The binder covered a mostly helical patch on a sulfotransferase from Cyanobacterium aponinum. One helix there offered threonine, glutamine, leucine and phenylalanine side chains, and another offered an arginine, a valine, an isoleucine and a tyrosine. All structures and binding changes here came from a model's predictions rather than from observation.

Target sequence: MILGIGLSKTGTKSLKEALQILGYKSLHLPSKQQLFSGNYEAFTDIPAYVYLTQLLTFYSKTRLICTTRNVDTWIESCREHFKPTNNAYFIELRNSVYGQSVFDEIVWRSAYKSHSLRLKVIAHYCNILFLPLESPNKWDLLCDFLNKSKPNVDYPKL

Starting binder, 64 residues: MLSKDEKLIKAFEKAVKESDDDDIDEELLEKILKYLENITFDDILSNPKILKAFERFLKKRKKK

Binder helix 2 lay on the target's Thr53, Gln54, Thr57 and Phe58. Helix 3 reached the target's Arg118, Val121 and Ile122, and helix 4 ran from Leu56 and Ser60 across to Tyr125. Each variant was compared with the baseline, the best design up to then. All swaps were in the binder.

I44E replaced a helix 3 isoleucine that rested on the target's Thr53. The variant's predicted binding fell far short of the baseline's. No reliable placement on the target emerged, possibly because a charged carboxylate is costly to bury where a hydrocarbon had been.

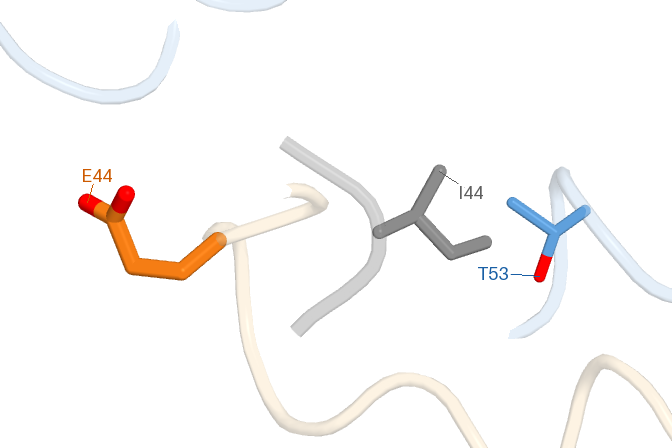
I44E is shown by target Thr53, with the variant laid onto the earlier pose, the old side chain gray, the new one orange and the target's residues blue. Only one of the repeated predictions is pictured each time, with dashes for its possible hydrogen bonds; only those that persist from model to model count as bonds in the text.

L36S changed a helix 2 leucine lying across the target's Thr53, Gln54 and Thr57. The modelled bond with the target was weaker than in the baseline. Ser36 made only a backbone hydrogen bond to Gln54, which apparently could not replace the lost packing.

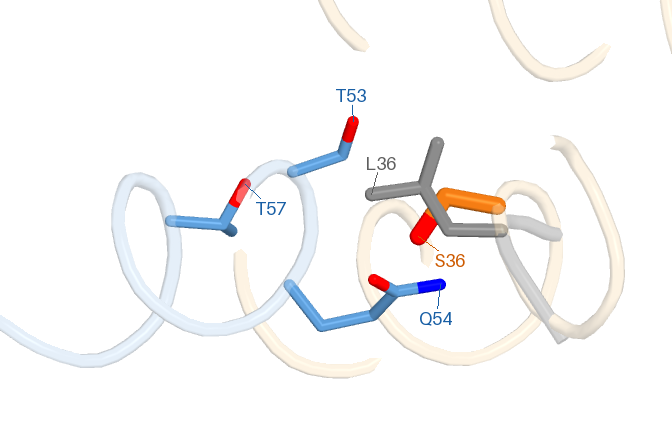
L36S is shown with target Thr53, Gln54 and Thr57.

F12W, I32L, L36D and L45A came together. Binder Phe12 had grazed the target's Thr57, Ile32 had rested on it, Leu36 had lain beside it, and Leu45 had met Arg118 and Val121. Against the target, this variant was predicted to perform far worse. The model could not place it with confidence. Losing two interface leucines was a plausible cause, though no swap was isolated.

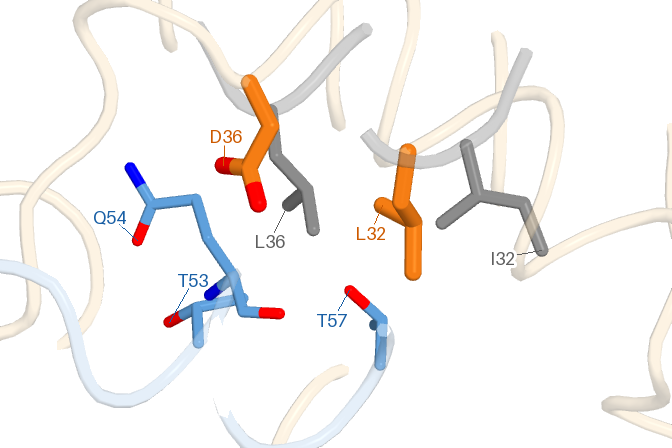
L36D and I32L are shown with target Thr53, Gln54 and Thr57.

K62Q altered a helix 4 lysine that only brushed the target's Tyr125 and Asn127. Predicted binding far outperformed the baseline, and this variant took its place. Gln62 hydrogen-bonded to the target backbone at Leu56, Tyr59, Lys61 and Thr62, made a further bond to Thr62, and nestled against Leu56, Ser60 and Thr62. An amide both donates and accepts hydrogen bonds, which probably suited this exposed backbone better than lysine's donor-only tip.

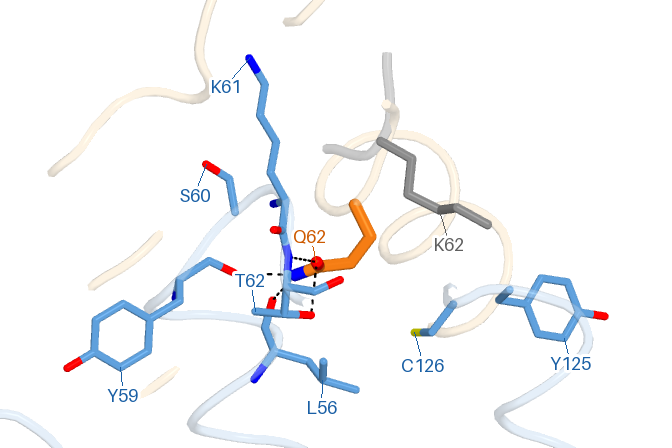
K62Q is shown with target Leu56, Tyr59, Ser60, Lys61, Thr62 and Tyr125.

L29Y, L33F, E55D and K64E were combined. Binder Leu33 had covered the target's Gln54, Thr57 and Phe58, and Glu55 had hydrogen-bonded to Tyr125, while Leu29 and Lys64 made only glancing contacts. The computed bond was far weaker than in the baseline. Phe33 traded Thr57 and Phe58 for the target's Phe36, and the shorter Asp55 still touched Tyr125 but lost the hydrogen bond. Either loss may have contributed.

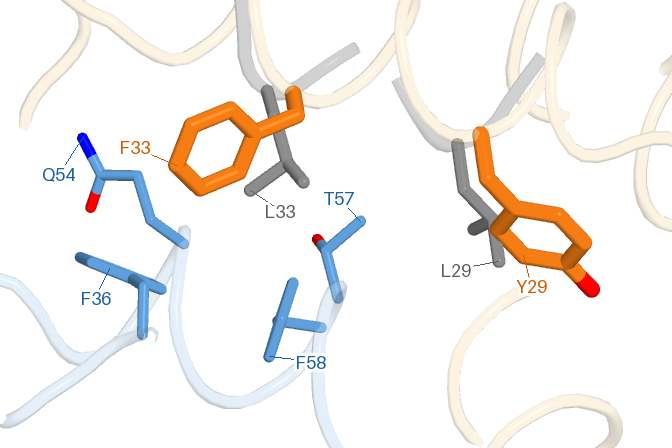
L33F and L29Y are shown with target Phe36, Gln54, Thr57 and Phe58.

L36F put an aromatic ring in place of the leucine, which in this baseline leaned on the target's Gln54. The variant was predicted to perform worse against the target. Binder Phe36 touched both Thr53 and Gln54, so the contacts did not explain the drop. With serine also disfavored, the site seemed to prefer leucine's size and shape.

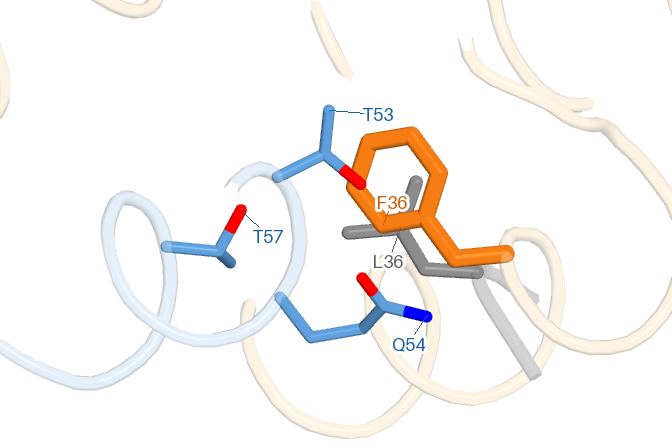
L36F is shown with target Thr53, Gln54 and Thr57.

L29K replaced a helix 2 leucine that skimmed the target's Thr57. Its modelled binding outperformed the baseline, and the swap was carried forward. Lys29 lay against the target's Phe58, while binder Asp22 gained a hydrogen bond to Ser60 and packing against Ser60 and Lys61. Lysine's long hydrocarbon stem may have suited this edge position, reaching the ring while leaving its charge in water.

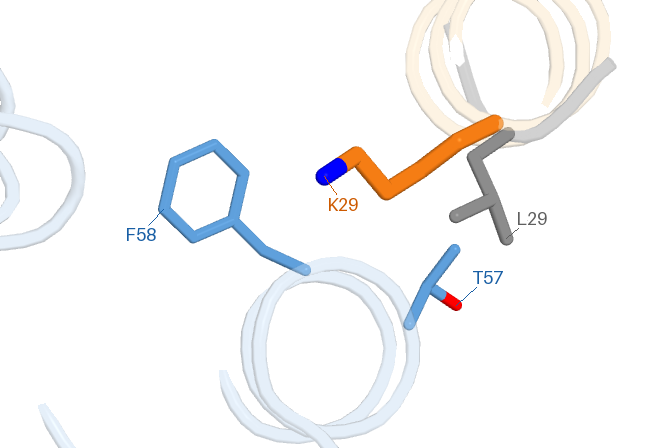
L29K is shown with target Thr57 and Phe58.

I44L, L51K, Q62R and K64I were tried together. Binder Gln62 had held the hydrogen bonds around the target's Leu56 to Thr62, and the other old residues had little contact. The predicted bond was far weaker than in the baseline. Leu44 met the target's Thr53, but Lys51 and Ile64 found no lasting partner, and Arg62 kept only packing on Cys126. Losing the glutamine's network was the likeliest cause, though it was not isolated.

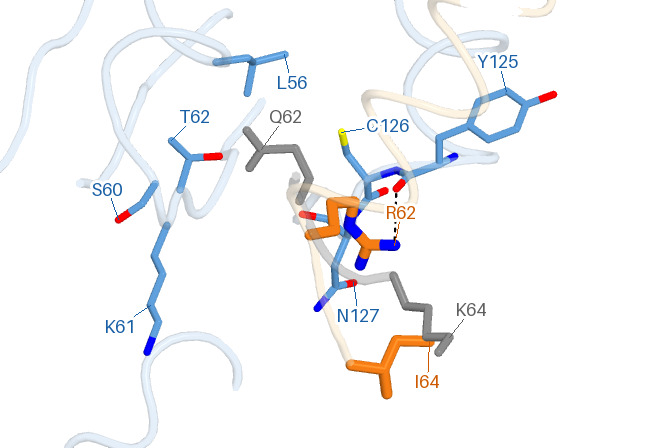
Q62R and K64I are shown with target Leu56, Ser60, Lys61, Thr62, Cys126 and Asn127.

E55L replaced the helix 4 glutamate that both leaned on and hydrogen-bonded to the target's Tyr125. In the model, the variant performed worse against the target. Leu55 kept the packing but could not make the hydrogen bond, and binder Leu58 moved from Tyr125 to Ile122. In this setting, the looser hold on the tyrosine may have gone uncompensated.

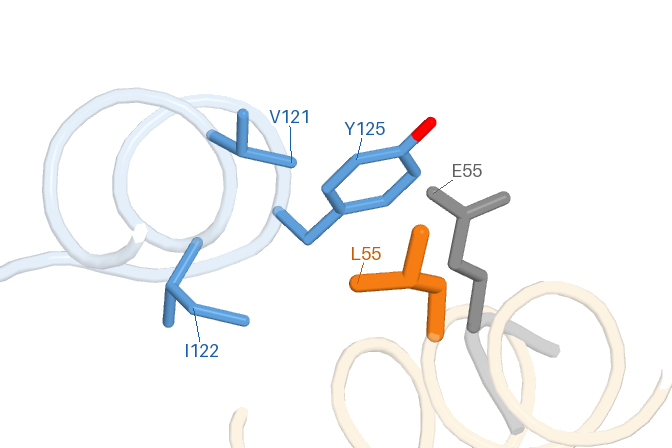
E55L is shown with target Val121, Ile122 and Tyr125.

D42N, L45M, S46D and R61F came as a set. Binder Asp42 had formed a salt bridge with the target's Arg118, Leu45 had touched Val121, and Ser46 had no regular partner. Binder Arg61 had hydrogen-bonded to the target backbone at Thr57, Phe58 and Lys61. Predicted binding outperformed the baseline, and all four swaps were kept.

Asn42 hydrogen-bonded to the target's Tyr49, Arg118 and the Ser96 backbone, while Asp46 took over the salt bridge. Met45 spread across Arg118, Val121 and Ile122. Binder residues 39 to 41 gained contacts with the target's Gln54, Val50 and Tyr49, though Phe61 only grazed Ser60 and Asp22 lost its hold. The fuller engagement around helix 3 probably outweighed those losses, but no single swap could be credited.

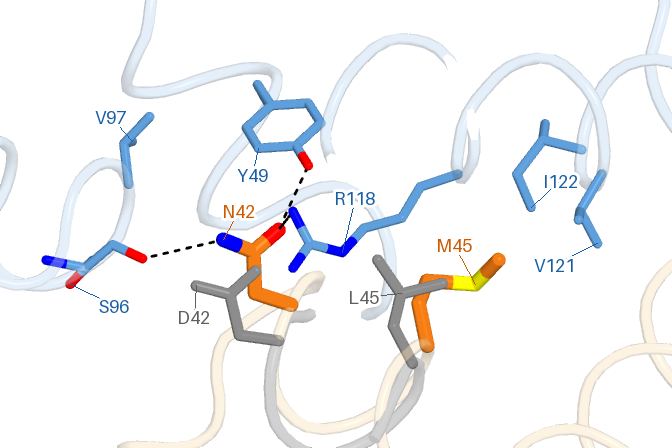
D42N and L45M are shown with target Tyr49, Ser96, Arg118, Val121 and Ile122, with the old binder laid onto the new pose.

E37D shortened a loop glutamate that had no consistent target contact. The modelled bond was about as strong as in the baseline, which stayed. Asp37 formed a salt bridge with the target's Lys32, but an exposed ion pair competes with water and may have added little.

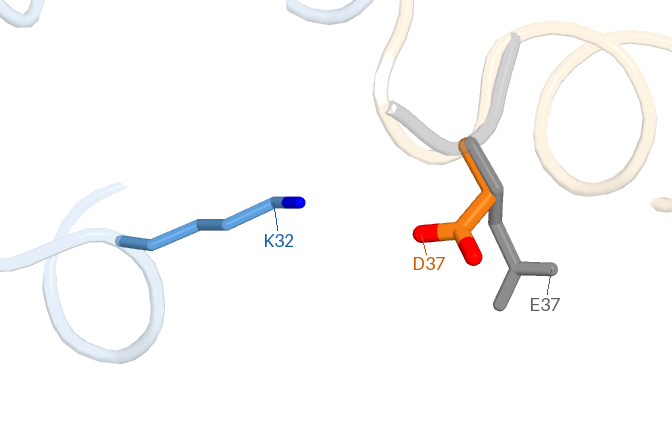
E37D is shown with target Lys32.

I44V trimmed a carbon from the isoleucine on the target's Thr53. The variant was predicted to perform on par with the baseline and was not adopted. Val44 kept the contact. Set beside the glutamate result, this suggested that nonpolar character mattered more here than exact size.

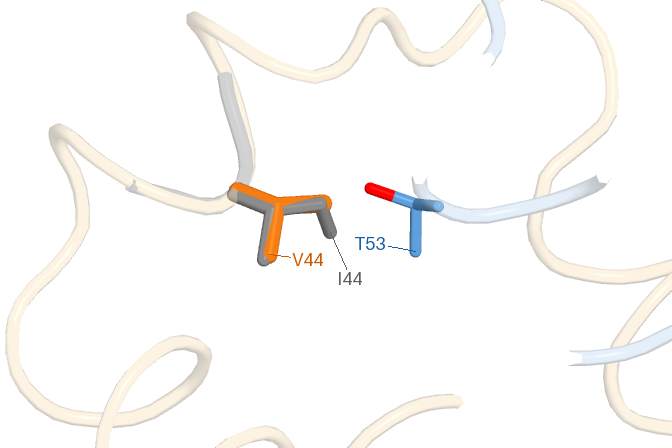
I44V is shown with target Thr53.

L36F, N42D, D46Q and K64E were made together. Binder Leu36 had sat on the target's Thr53 and Gln54, Asn42 had linked Tyr49, Ser96 and Arg118, Asp46 had paired with Arg118, and Lys64 was free. Computed binding fell far below the baseline's. Binder Phe36 kept the leucine's contacts and Asp42 paired with Arg118, but the links to Tyr49 and Ser96 vanished and Gln46 made no stable contact. Binder Thr40 and Phe41 also lost contacts with Val50. A salt bridge alone seemed a poor substitute for that network, although L36F had already been unfavorable by itself.

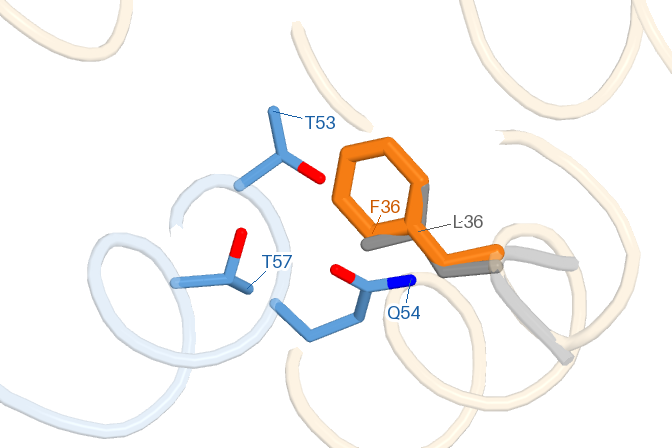
L36F is shown with target Thr53, Gln54 and Thr57.

E37D, T40D, E55L and K63G formed another group. Binder Thr40 had rested on the target's Val50, Glu55 had bonded to Tyr125, Lys63 had brushed it, and Glu37 was free. The predicted bond was far weaker than in the baseline. Asp37 again met the target's Lys32 and Leu55 touched Ile122 and Tyr125, but Asp40 left Val50. The binder shifted, losing backbone hydrogen bonds to Gln54 and Val50. A charge beside the valine, or a flexible glycine at the end of helix 4, may have been responsible.

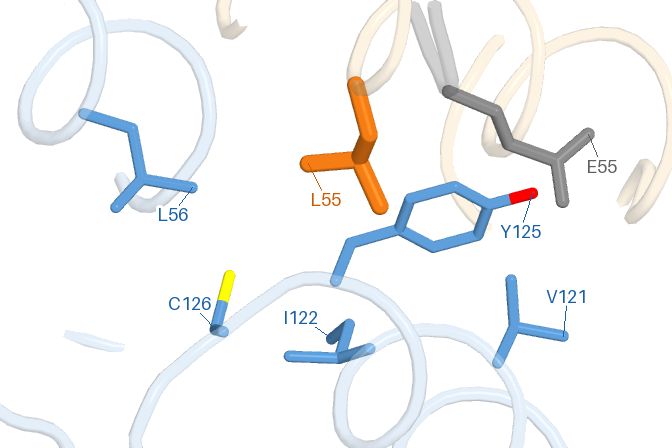
E55L is shown with target Leu56, Val121, Ile122, Tyr125 and Cys126.

K63L replaced the near-terminal lysine that brushed the target's Tyr125. Against the target, modelled performance was on par with the baseline, which stood. Leu63 settled on Tyr125 and Cys126, but binder Lys59 left Tyr125 and Met45 left Ile122, so gains and losses may have cancelled.

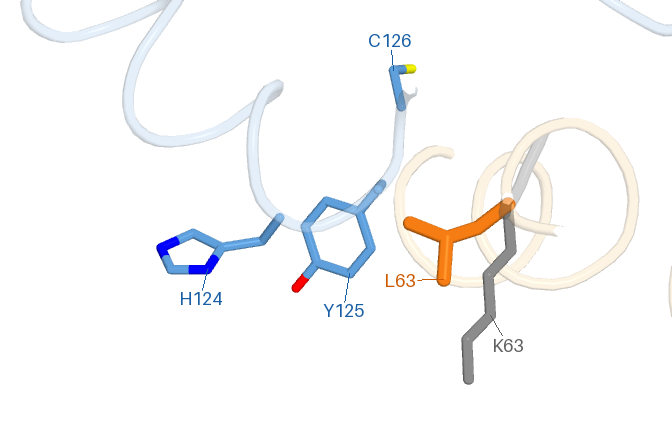
K63L is shown with target His124, Tyr125 and Cys126.

E55L was tried alone on this newer baseline, where the glutamate still bonded to the target's Tyr125. Its predicted binding paralleled the baseline's, and it was not kept. Leu55 now reached the target's Val121 as well as Tyr125, which perhaps offset the missing hydrogen bond. The cost of this swap seemed to depend on its surroundings.

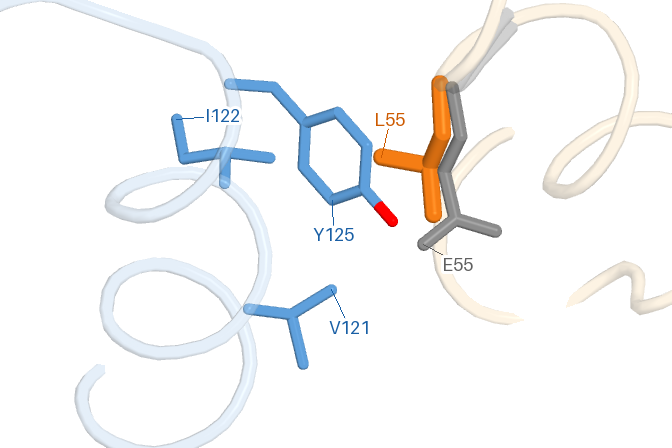
E55L is shown with target Val121, Ile122 and Tyr125.

D22N, L33F, F54V and F61V were combined. Binder Leu33 had covered the target's Gln54, Thr57 and Phe58, binder Phe54 had rested on Thr53, and Asp22 and Phe61 had skimmed Ser60. The modelled bond was weaker than in the baseline. Phe33 again traded Thr57 and Phe58 for the target's Phe36, and Val54 scarcely reached Thr53. Thinner packing along that target helix was a plausible cause.

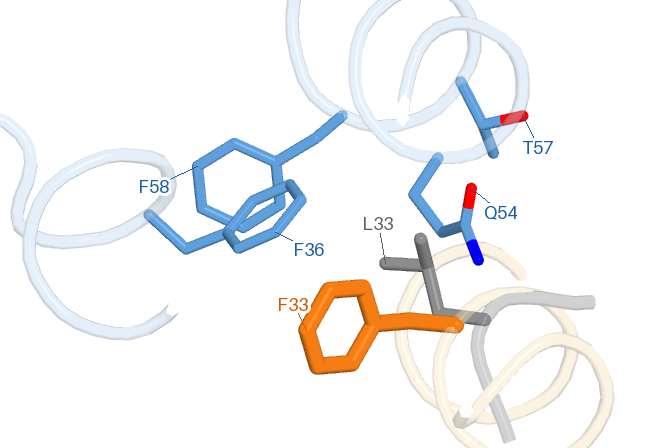
L33F is shown with target Phe36, Gln54, Thr57 and Phe58.

The best design carried L29K, D42N, L45M, S46D, R61F and K62Q. It was predicted to bind far better than the start, with a confidently modelled interface.

Final binder: MLSKDEKLIKAFEKAVKESDDDDIDEELKEKILKYLENITFNDIMDNPKILKAFERFLKKFQKK

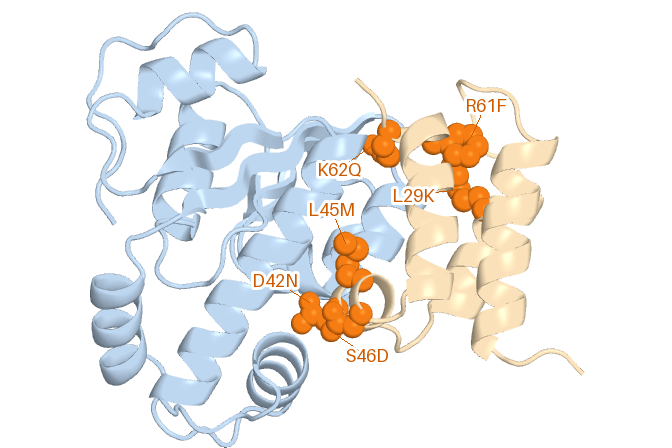
The whole final complex is shown with the target pale blue, the binder pale orange and the side chains that differ from the start as orange spheres.

The predictions favored nonpolar cover over the target's Thr53 to Phe58, with leucines at binder positions 33 and 36 and isoleucine or valine at 44. Binder Ile32, Phe41, Phe54, Phe57 and Leu58 also carried the modelled interface, though none was varied alone. The clearest preference was for glutamine at binder position 62, bonding to the target backbone from Leu56 to Thr62. Around the target's Arg118, the predictions favored binder Asn42, Met45 and Asp46 as a group, supplying an amide, a flexible nonpolar chain and an acid. Lysine was preferred to leucine at binder position 29, and Glu55 was the safer partner for the target's Tyr125.

The predictions disfavored a charge at binder position 44 and either serine or phenylalanine at 36. Less certainly, they argued against phenylalanine at 33, aspartate at 40 and arginine at 62. Extra contacts at the rim, from positions 37 and 63, brought no predicted gain.